Biochemist: The target is a VWA domain-containing protein from Spirochaetales: MLGEAKGSSLDLVLALDTTRSMKNDMPHLRKQIVPLISKHSSRFSHYRLGLLFYRDYFEEYLVKPFPFVTSLGDIQKSIDRVRVAGGRDIPEAVFEALYSSIHYYNWQAESRLIILIGDAPPHPRPRGKITPEMVYKAAEAAGITINTIILPQ

The starting minibinder is: MSRRRRNGIMALEIIHDLKASRRRGKRVYRIRVYDYDKNGRLISVRDFERVSDSPFEAAFDIMEE

Co-folded model of the target and the binder:
């Protein structure tokens, strides 16, 4: 039942909404998210941490991934440096970010987790080729658990 | 009575319950958790209330249950 017991391995990717609407949430996220990831990851004997920023189509980037690292400090530095921009209070590219998280990383651990954090739900209709079904099937095939967190407005 | 999913999909919608927060003098979050199967079909909805200074802490607490 608990696949996260001590003695297991973890690959964890944080997919983070960096659009302008996150302006008020980003300072709190910078202070709070790495300690929480650290607490969760400490339940495992070994872990790797990935970070992926996402925005939307026609922005500076759709996704901006960072390779797996084992240093919480490297994750903190990247989050501290990120600038929020783009977005116009329309839904962001959540399924695109999830699909990229699944396919960019070389997932190897026994426990595989994507945590996506944003403040807007996914687009009701895809703007590109990535459908929800493609994401669900890819996650299942790779044994990846997906938790999406939609923050209050 | 949803089952815990080892390799599933979960979405957490977090709402700052301002009315309850005012009444209790502490931040109160309501969290609705949607669990989906591998085909994207909704298989359960669970509702939680958490007193916490942080929506991130509240979300992680729920995810670890």
């Amino acid at each position: 039942m608990l696949g996260e017991a001590k003695g297991s391995s973890l690959d964890l990717v944080l997919a983070l909404d960096t659009t302008r609407s996150m302006k008020n949430d980003m300072p709190h996220l910078r202070k709070q998210i790495v300690p929480l990831i650290s607490k969760h990851s400490s339940r495992f004997s070994h872990y790797r941490l990935g970070l992926l920023f996402y925005r939307d189509y026609f922005e500076e980037y759709l996704v901006k991934p960072f390779p797996f690292v084992t240093s919480l400090g490297d994750i903190q530095k990247s989050i501290d440096r990120v600038r929020v921009a783009g977005g116009r209070d329309i839904p962001e590219a959540v399924f695109e970010a999830l699909y990229s998280s699944i396919h960019y990383y070389n997932w190897q651990a026994e426990s595989r987790l994507i945590i996506l954090i944003g403040d807007a739900p996914p687009h009701p209709r895809p703007r590109g080729k990535i459908t929800p079904e493609m994401v669900y099937k890819a996650a299942e095939a790779a044994g990846i658990t997906i938790n999406t967190i939609i923050l209050p407005q | 009575m949803s089952r815990r999913r080892r390799n599933g999909i979960m979405a957490l919608e977090i709402i700052h319950d301002l009315k309850a927060s005012r009444r209790r003098g502490k931040r109160v979050y309501r969290i609705r958790v949607y669990d989906y199967d591998k085909n994207g079909r909704l298989i359960s909805v669970r509702d939680f209330e958490r007193v916490s200074d942080s929506p991130f802490e509240a979300a992680f607490d729920i995810m670890e249950e």

Where do they meet?

Structural biologist: The binder's first strand pairs with the target strand running from Ile146 to Ile150, while its helix lies against a hydrophobic patch that includes target Leu29, Ile33 and Leu36. Nothing here is measured: structures and binding effects alike are computed. Each variant is built on the running best and compared with it.

Biochemist: Does G8A weaken binding?

Structural biologist: No, predicted binding looks unaffected. This binder loop residue hydrogen-bonds to target Ile146 through its backbone, which alanine does as well as glycine.

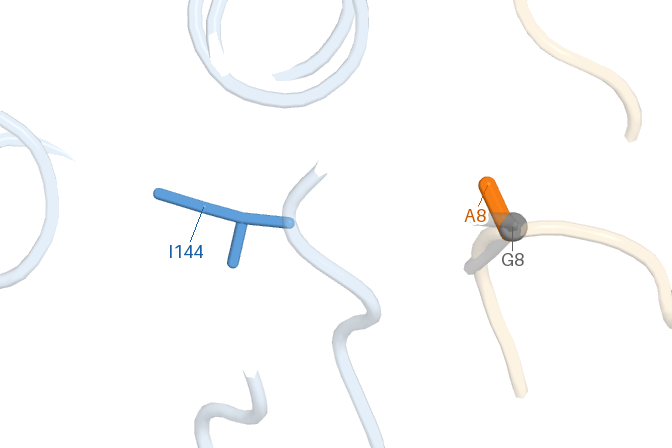
G8A near target Ile144, with the old side chain gray, the new one orange and target residues blue. Throughout, dashed lines are the polar contacts of just the one model drawn; a bond that most other predictions lack is treated as absent in the text.

Biochemist: How does the E13R/K38E/F60Q variant compare?

Structural biologist: It is predicted to bind far more weakly, with no reliable placement on the target. The binder's helix residue Phe60 normally rests on target Ile33, Leu36 and Ile115. Polar glutamine probably suits that greasy surface poorly, though the other swaps may contribute.

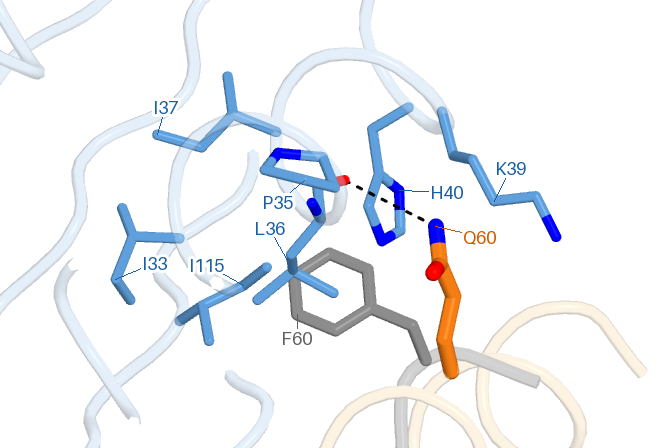
F60Q amid target Ile33, Leu36, Ile37 and Ile115.

Biochemist: What is the net effect of L12I/E13L/H16D?

Structural biologist: None is predicted. On the binder's first strand, Ile12 keeps leucine's backbone bonds and reaches target Ile149, while Leu13 and Asp16 settle against target Ile150 and Pro152, which their predecessors only grazed. The added contact brings no evident benefit.

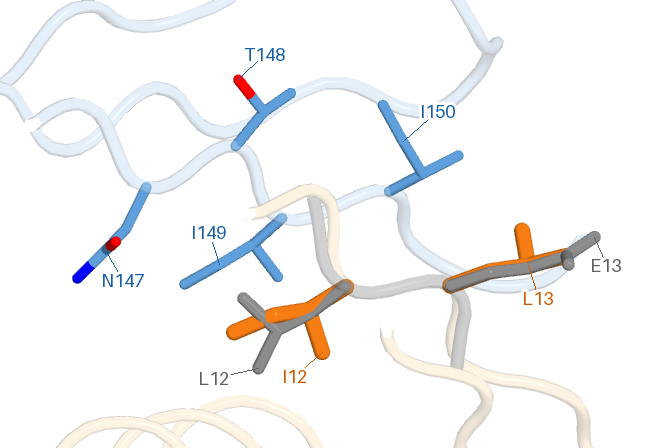
L12I/E13L beside target Asn147, Thr148, Ile149 and Ile150.

Biochemist: True or false: the K38R variant binds less tightly.

Structural biologist: False; computed binding is roughly equal. The binder's loop lysine already leans on target Glu140, and arginine adds a salt bridge, perhaps too exposed to water to be worth much.

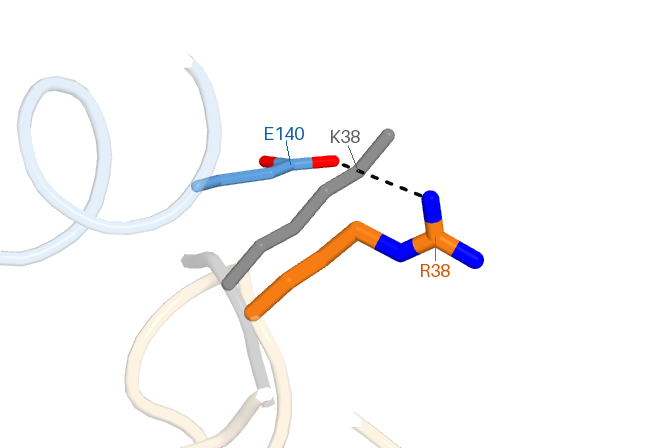
K38R next to target Glu140.

Biochemist: Does F56H weaken binding?

Structural biologist: Yes, drastically in the prediction, and no dependable complex emerges. Phe56, on the binder's helix, nestles among target His28, Leu29, Gln32, Ile117 and Leu151. Histidine is smaller and more polar, so it likely fills this largely hydrophobic pocket badly.

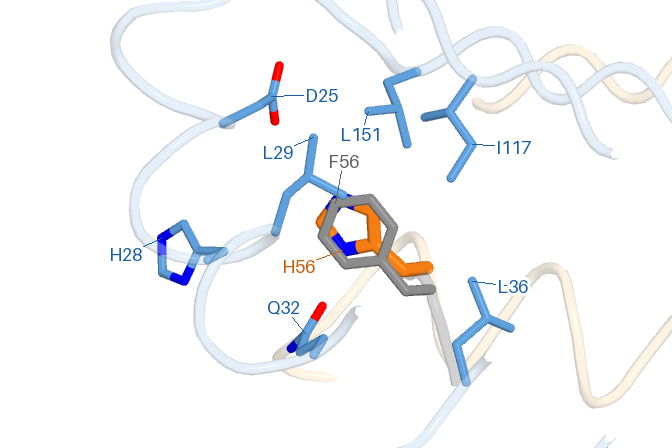
F56H among target His28, Leu29, Gln32, Ile117 and Leu151.

Biochemist: Describe how the F60Y variant binds.

Structural biologist: Far more weakly than the running best, the model says, again without a trustworthy position. Tyrosine adds only a hydroxyl, but that group may be crowded, or lack a hydrogen-bond partner, among target Ile33, Leu36 and Ile115.

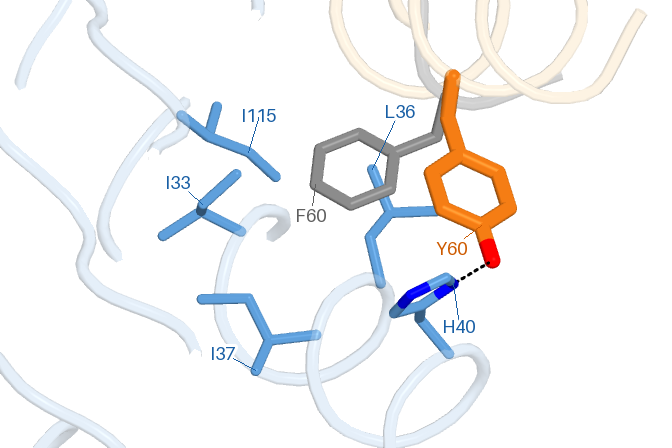
F60Y with target Ile33, Leu36, Ile37, His40 and Ile115.

Biochemist: What does G40F/A59S/F60V do overall?

Structural biologist: It gives a large predicted loss, and no convincing complex. In the binder, Gly40 on the third strand gains bulk near target Tyr136, helix residue Ala59 turns polar against target Ile149, and Phe60 shrinks. Any could hurt, although every replacement of Phe60 so far accompanies a steep drop.

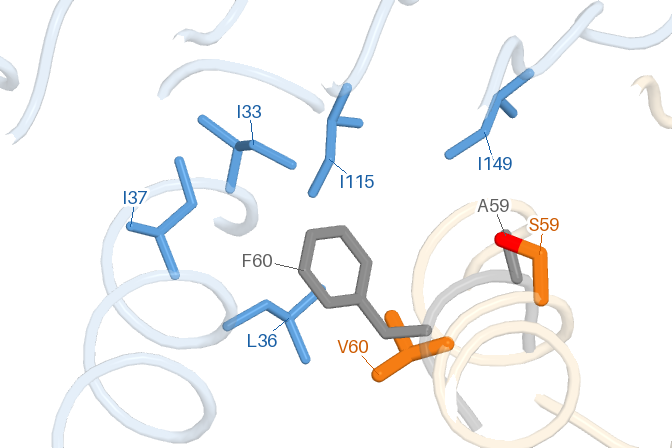
A59S/F60V near target Ile33, Leu36, Ile115 and Ile149.

Biochemist: True or false: G8Y/L12M/S54N loosens binding.

Structural biologist: True, as modelled. Binder Tyr8 loses glycine's backbone bond to target Ile146. Asn54, just before the binder's helix, touches target Gln32 but lacks serine's hydrogen bond. Binder Met12 keeps the strand pairing and meets target Ile149, which binder Met63 leaves. The lost bonds are plausible causes, but neither is isolated.

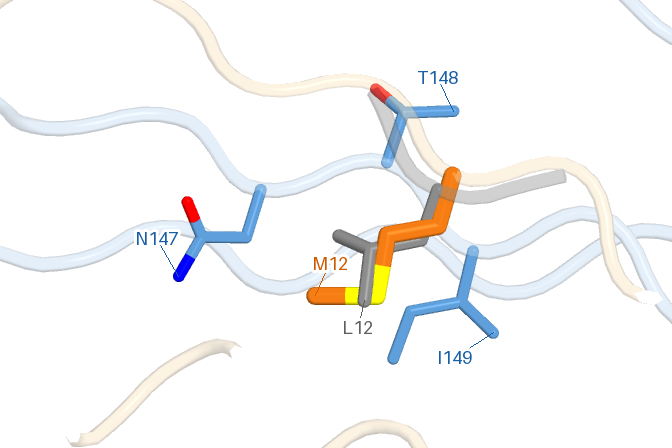
L12M alongside target Asn147, Thr148 and Ile149.

Biochemist: Does N7R/K38R/M63I weaken binding?

Structural biologist: No, expected binding is about the same. Binder loop position 7 lets go of target Gly143, while binder Arg38 and Arg6 form salt bridges with target Glu140. On the binder's helix, Ile63 covers target Asn147 and Ile149 as methionine did.

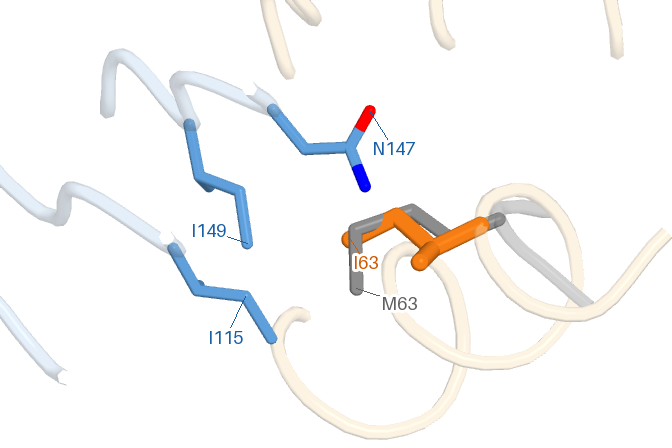
M63I facing target Ile115, Asn147 and Ile149.

Biochemist: How does the E13D/P55E/F56S variant fare?

Structural biologist: Its computed binding is far weaker, and the binder shifts. Its Asp13 makes no lasting contact, Glu55 gives up proline's hold on target Leu151, and Ser56 hydrogen-bonds to target Asp25 instead of filling the pocket. Losing the ring is a likely cause, given F56H.

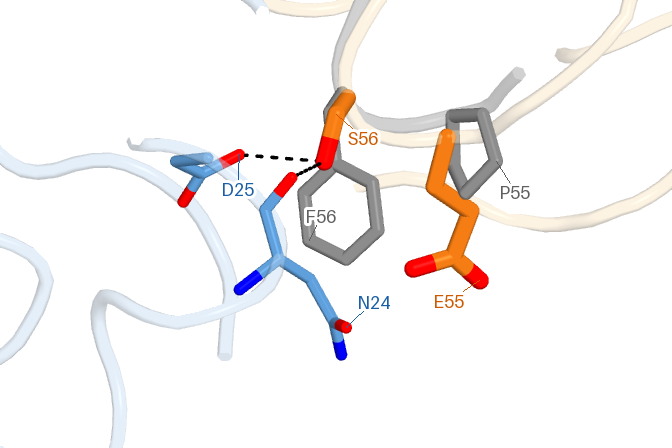
P55E/F56S near target Asn24 and Asp25.

Biochemist: What is the net effect of N7S/K38R/S54N?

Structural biologist: A predicted loss. Binder Ser7 leaves target Gly143, Arg38 touches target Glu140 without a salt bridge, and Asn54 again lacks the hydrogen bond to target Gln32. Other changes at 7 and 38 are tolerated, while both S54N variants suffer, so I suspect that swap.

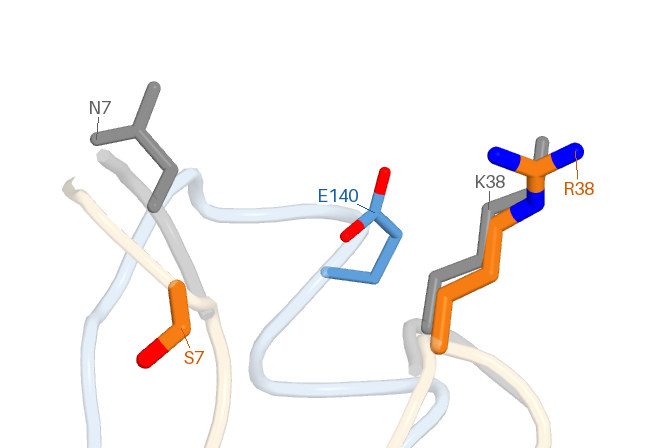
N7S/K38R with target Glu140.

Biochemist: True or false: the E13F variant binds less tightly.

Structural biologist: False; it is predicted to bind more tightly and becomes the running best. The binder's glutamate only brushed target Ile150, whereas phenylalanine lies against it. Leucine reached it too, with no net gain in its variant, so the broad ring may matter beyond simple greasiness.

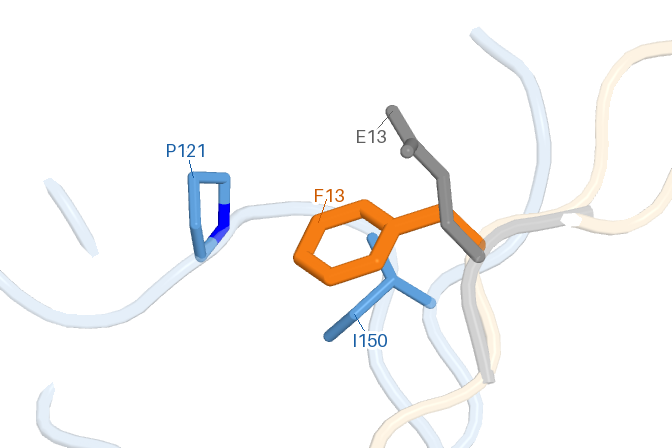
E13F near target Pro121 and Ile150.

Biochemist: Does adding H16F/K38R/A59V weaken binding?

Structural biologist: No, it strengthens predicted binding, and all three swaps join E13F in the running best. Binder Phe16 only skims target Pro152, as histidine did, Arg38 forms its salt bridge with target Glu140, and Val59 offers target Ile149 more bulk than alanine.

The binder's strand also slips by one residue. Its Ala11 takes over Met10's backbone bonds to target Ile146 and Thr148, and its Phe13 now rests on target Asn147 and Ile149. No single swap can take the credit.

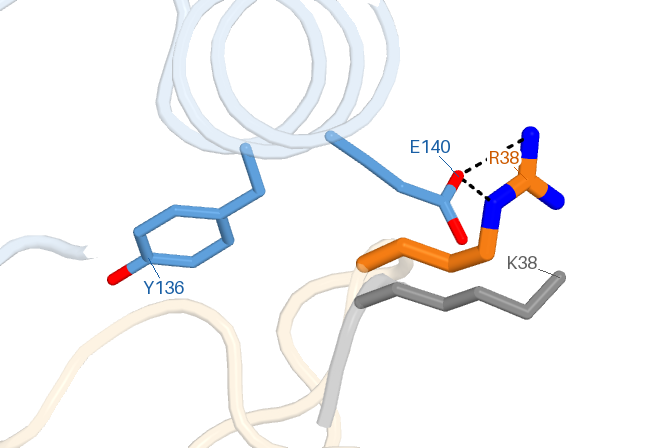
K38R with target Tyr136 and Glu140.

Biochemist: Describe how the R38E variant binds.

Structural biologist: About as well as the running best, by prediction. The salt bridge disappears, yet the binder's glutamate still touches target Glu140 despite their like charges. Charge here seems to matter little.

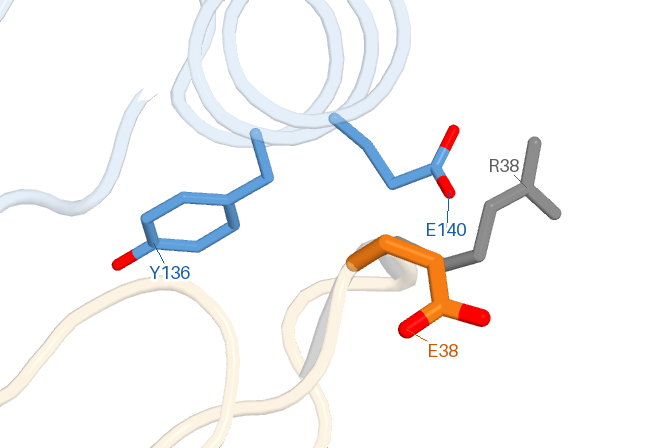
R38E beside target Tyr136 and Glu140.

Biochemist: What is the net effect of Y36R?

Structural biologist: No real change is predicted. Tyr36, on the binder's second strand, lies against target Tyr136, while arginine hardly reaches it. That aromatic contact appears dispensable.

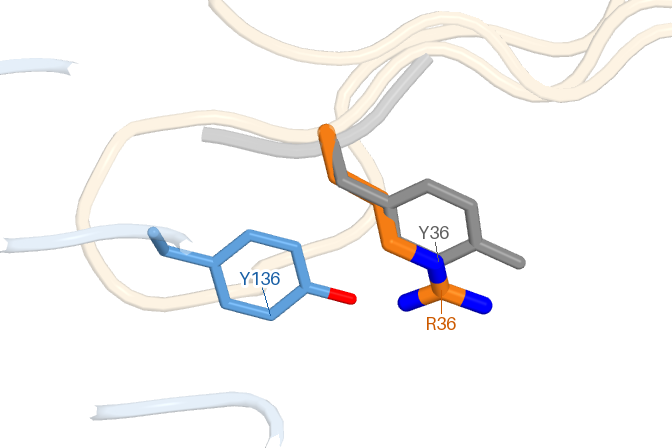
Y36R near target Tyr136.

Biochemist: True or false: the L12M variant binds less tightly.

Structural biologist: True, and the predicted loss is large. Binder Leu12 rested on target Thr148. With methionine the strand slips again: Met12 makes backbone bonds to target Ile146 and Thr148, and binder Ile9 loses its bond to Ile146. Methionine left the pairing intact in G8Y/L12M/S54N, so its effect seems to depend on the surrounding design.

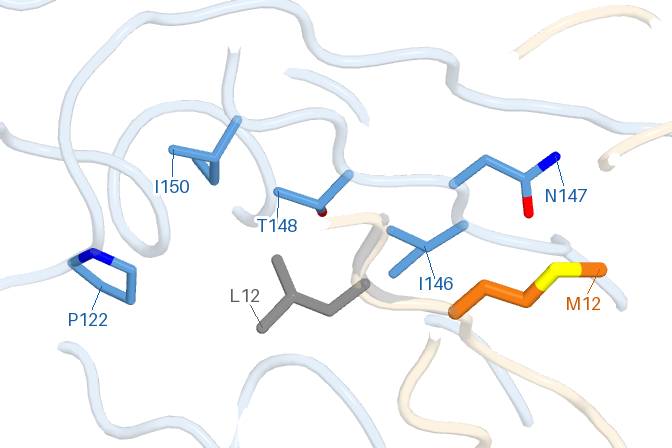
L12M with target Pro122, Ile146, Asn147, Thr148 and Ile150.

Biochemist: Which design is best overall?

Structural biologist: The one carrying E13F/H16F/K38R/A59V, predicted to bind far better than the start: MSRRRRNGIMALFIIFDLKASRRRGKRVYRIRVYDYDRNGRLISVRDFERVSDSPFEAVFDIMEE

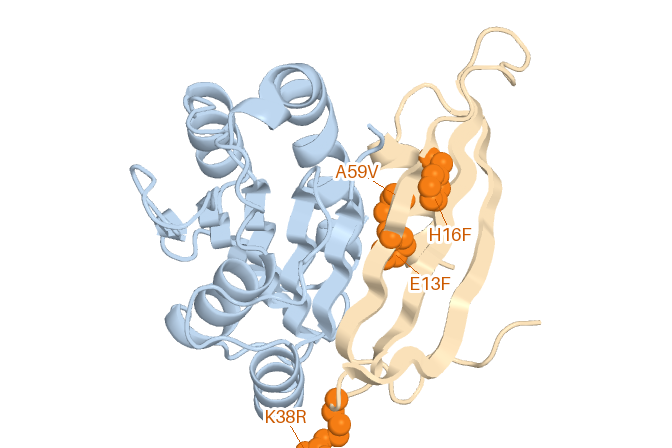
The final complex, with the target pale blue, the binder pale orange and side chains that differ from the start as orange spheres.

Biochemist: So what does this target want from a binder?

Structural biologist: The predictions favor a paired strand beside a hydrophobic helix face. Binder Ile9, Ala11, Phe13 and Ile15 make backbone bonds along target Ile146 to Ile150, with an aromatic ring preferred at 13 and leucine retained at 12. On the helix, Phe56 and Phe60 fill the patch formed by target Leu29, Ile33, Leu36, Ile115 and Ile117. Nonpolar side chains at binder 59 and 63 cover its edge, and Ser54 hydrogen-bonds to target Gln32.

Binder positions 36 and 38 look forgiving. The predictions argue against smaller or more polar replacements for Phe56 or Phe60, even tyrosine at 60, against methionine at 12 in this design, and probably against asparagine at 54.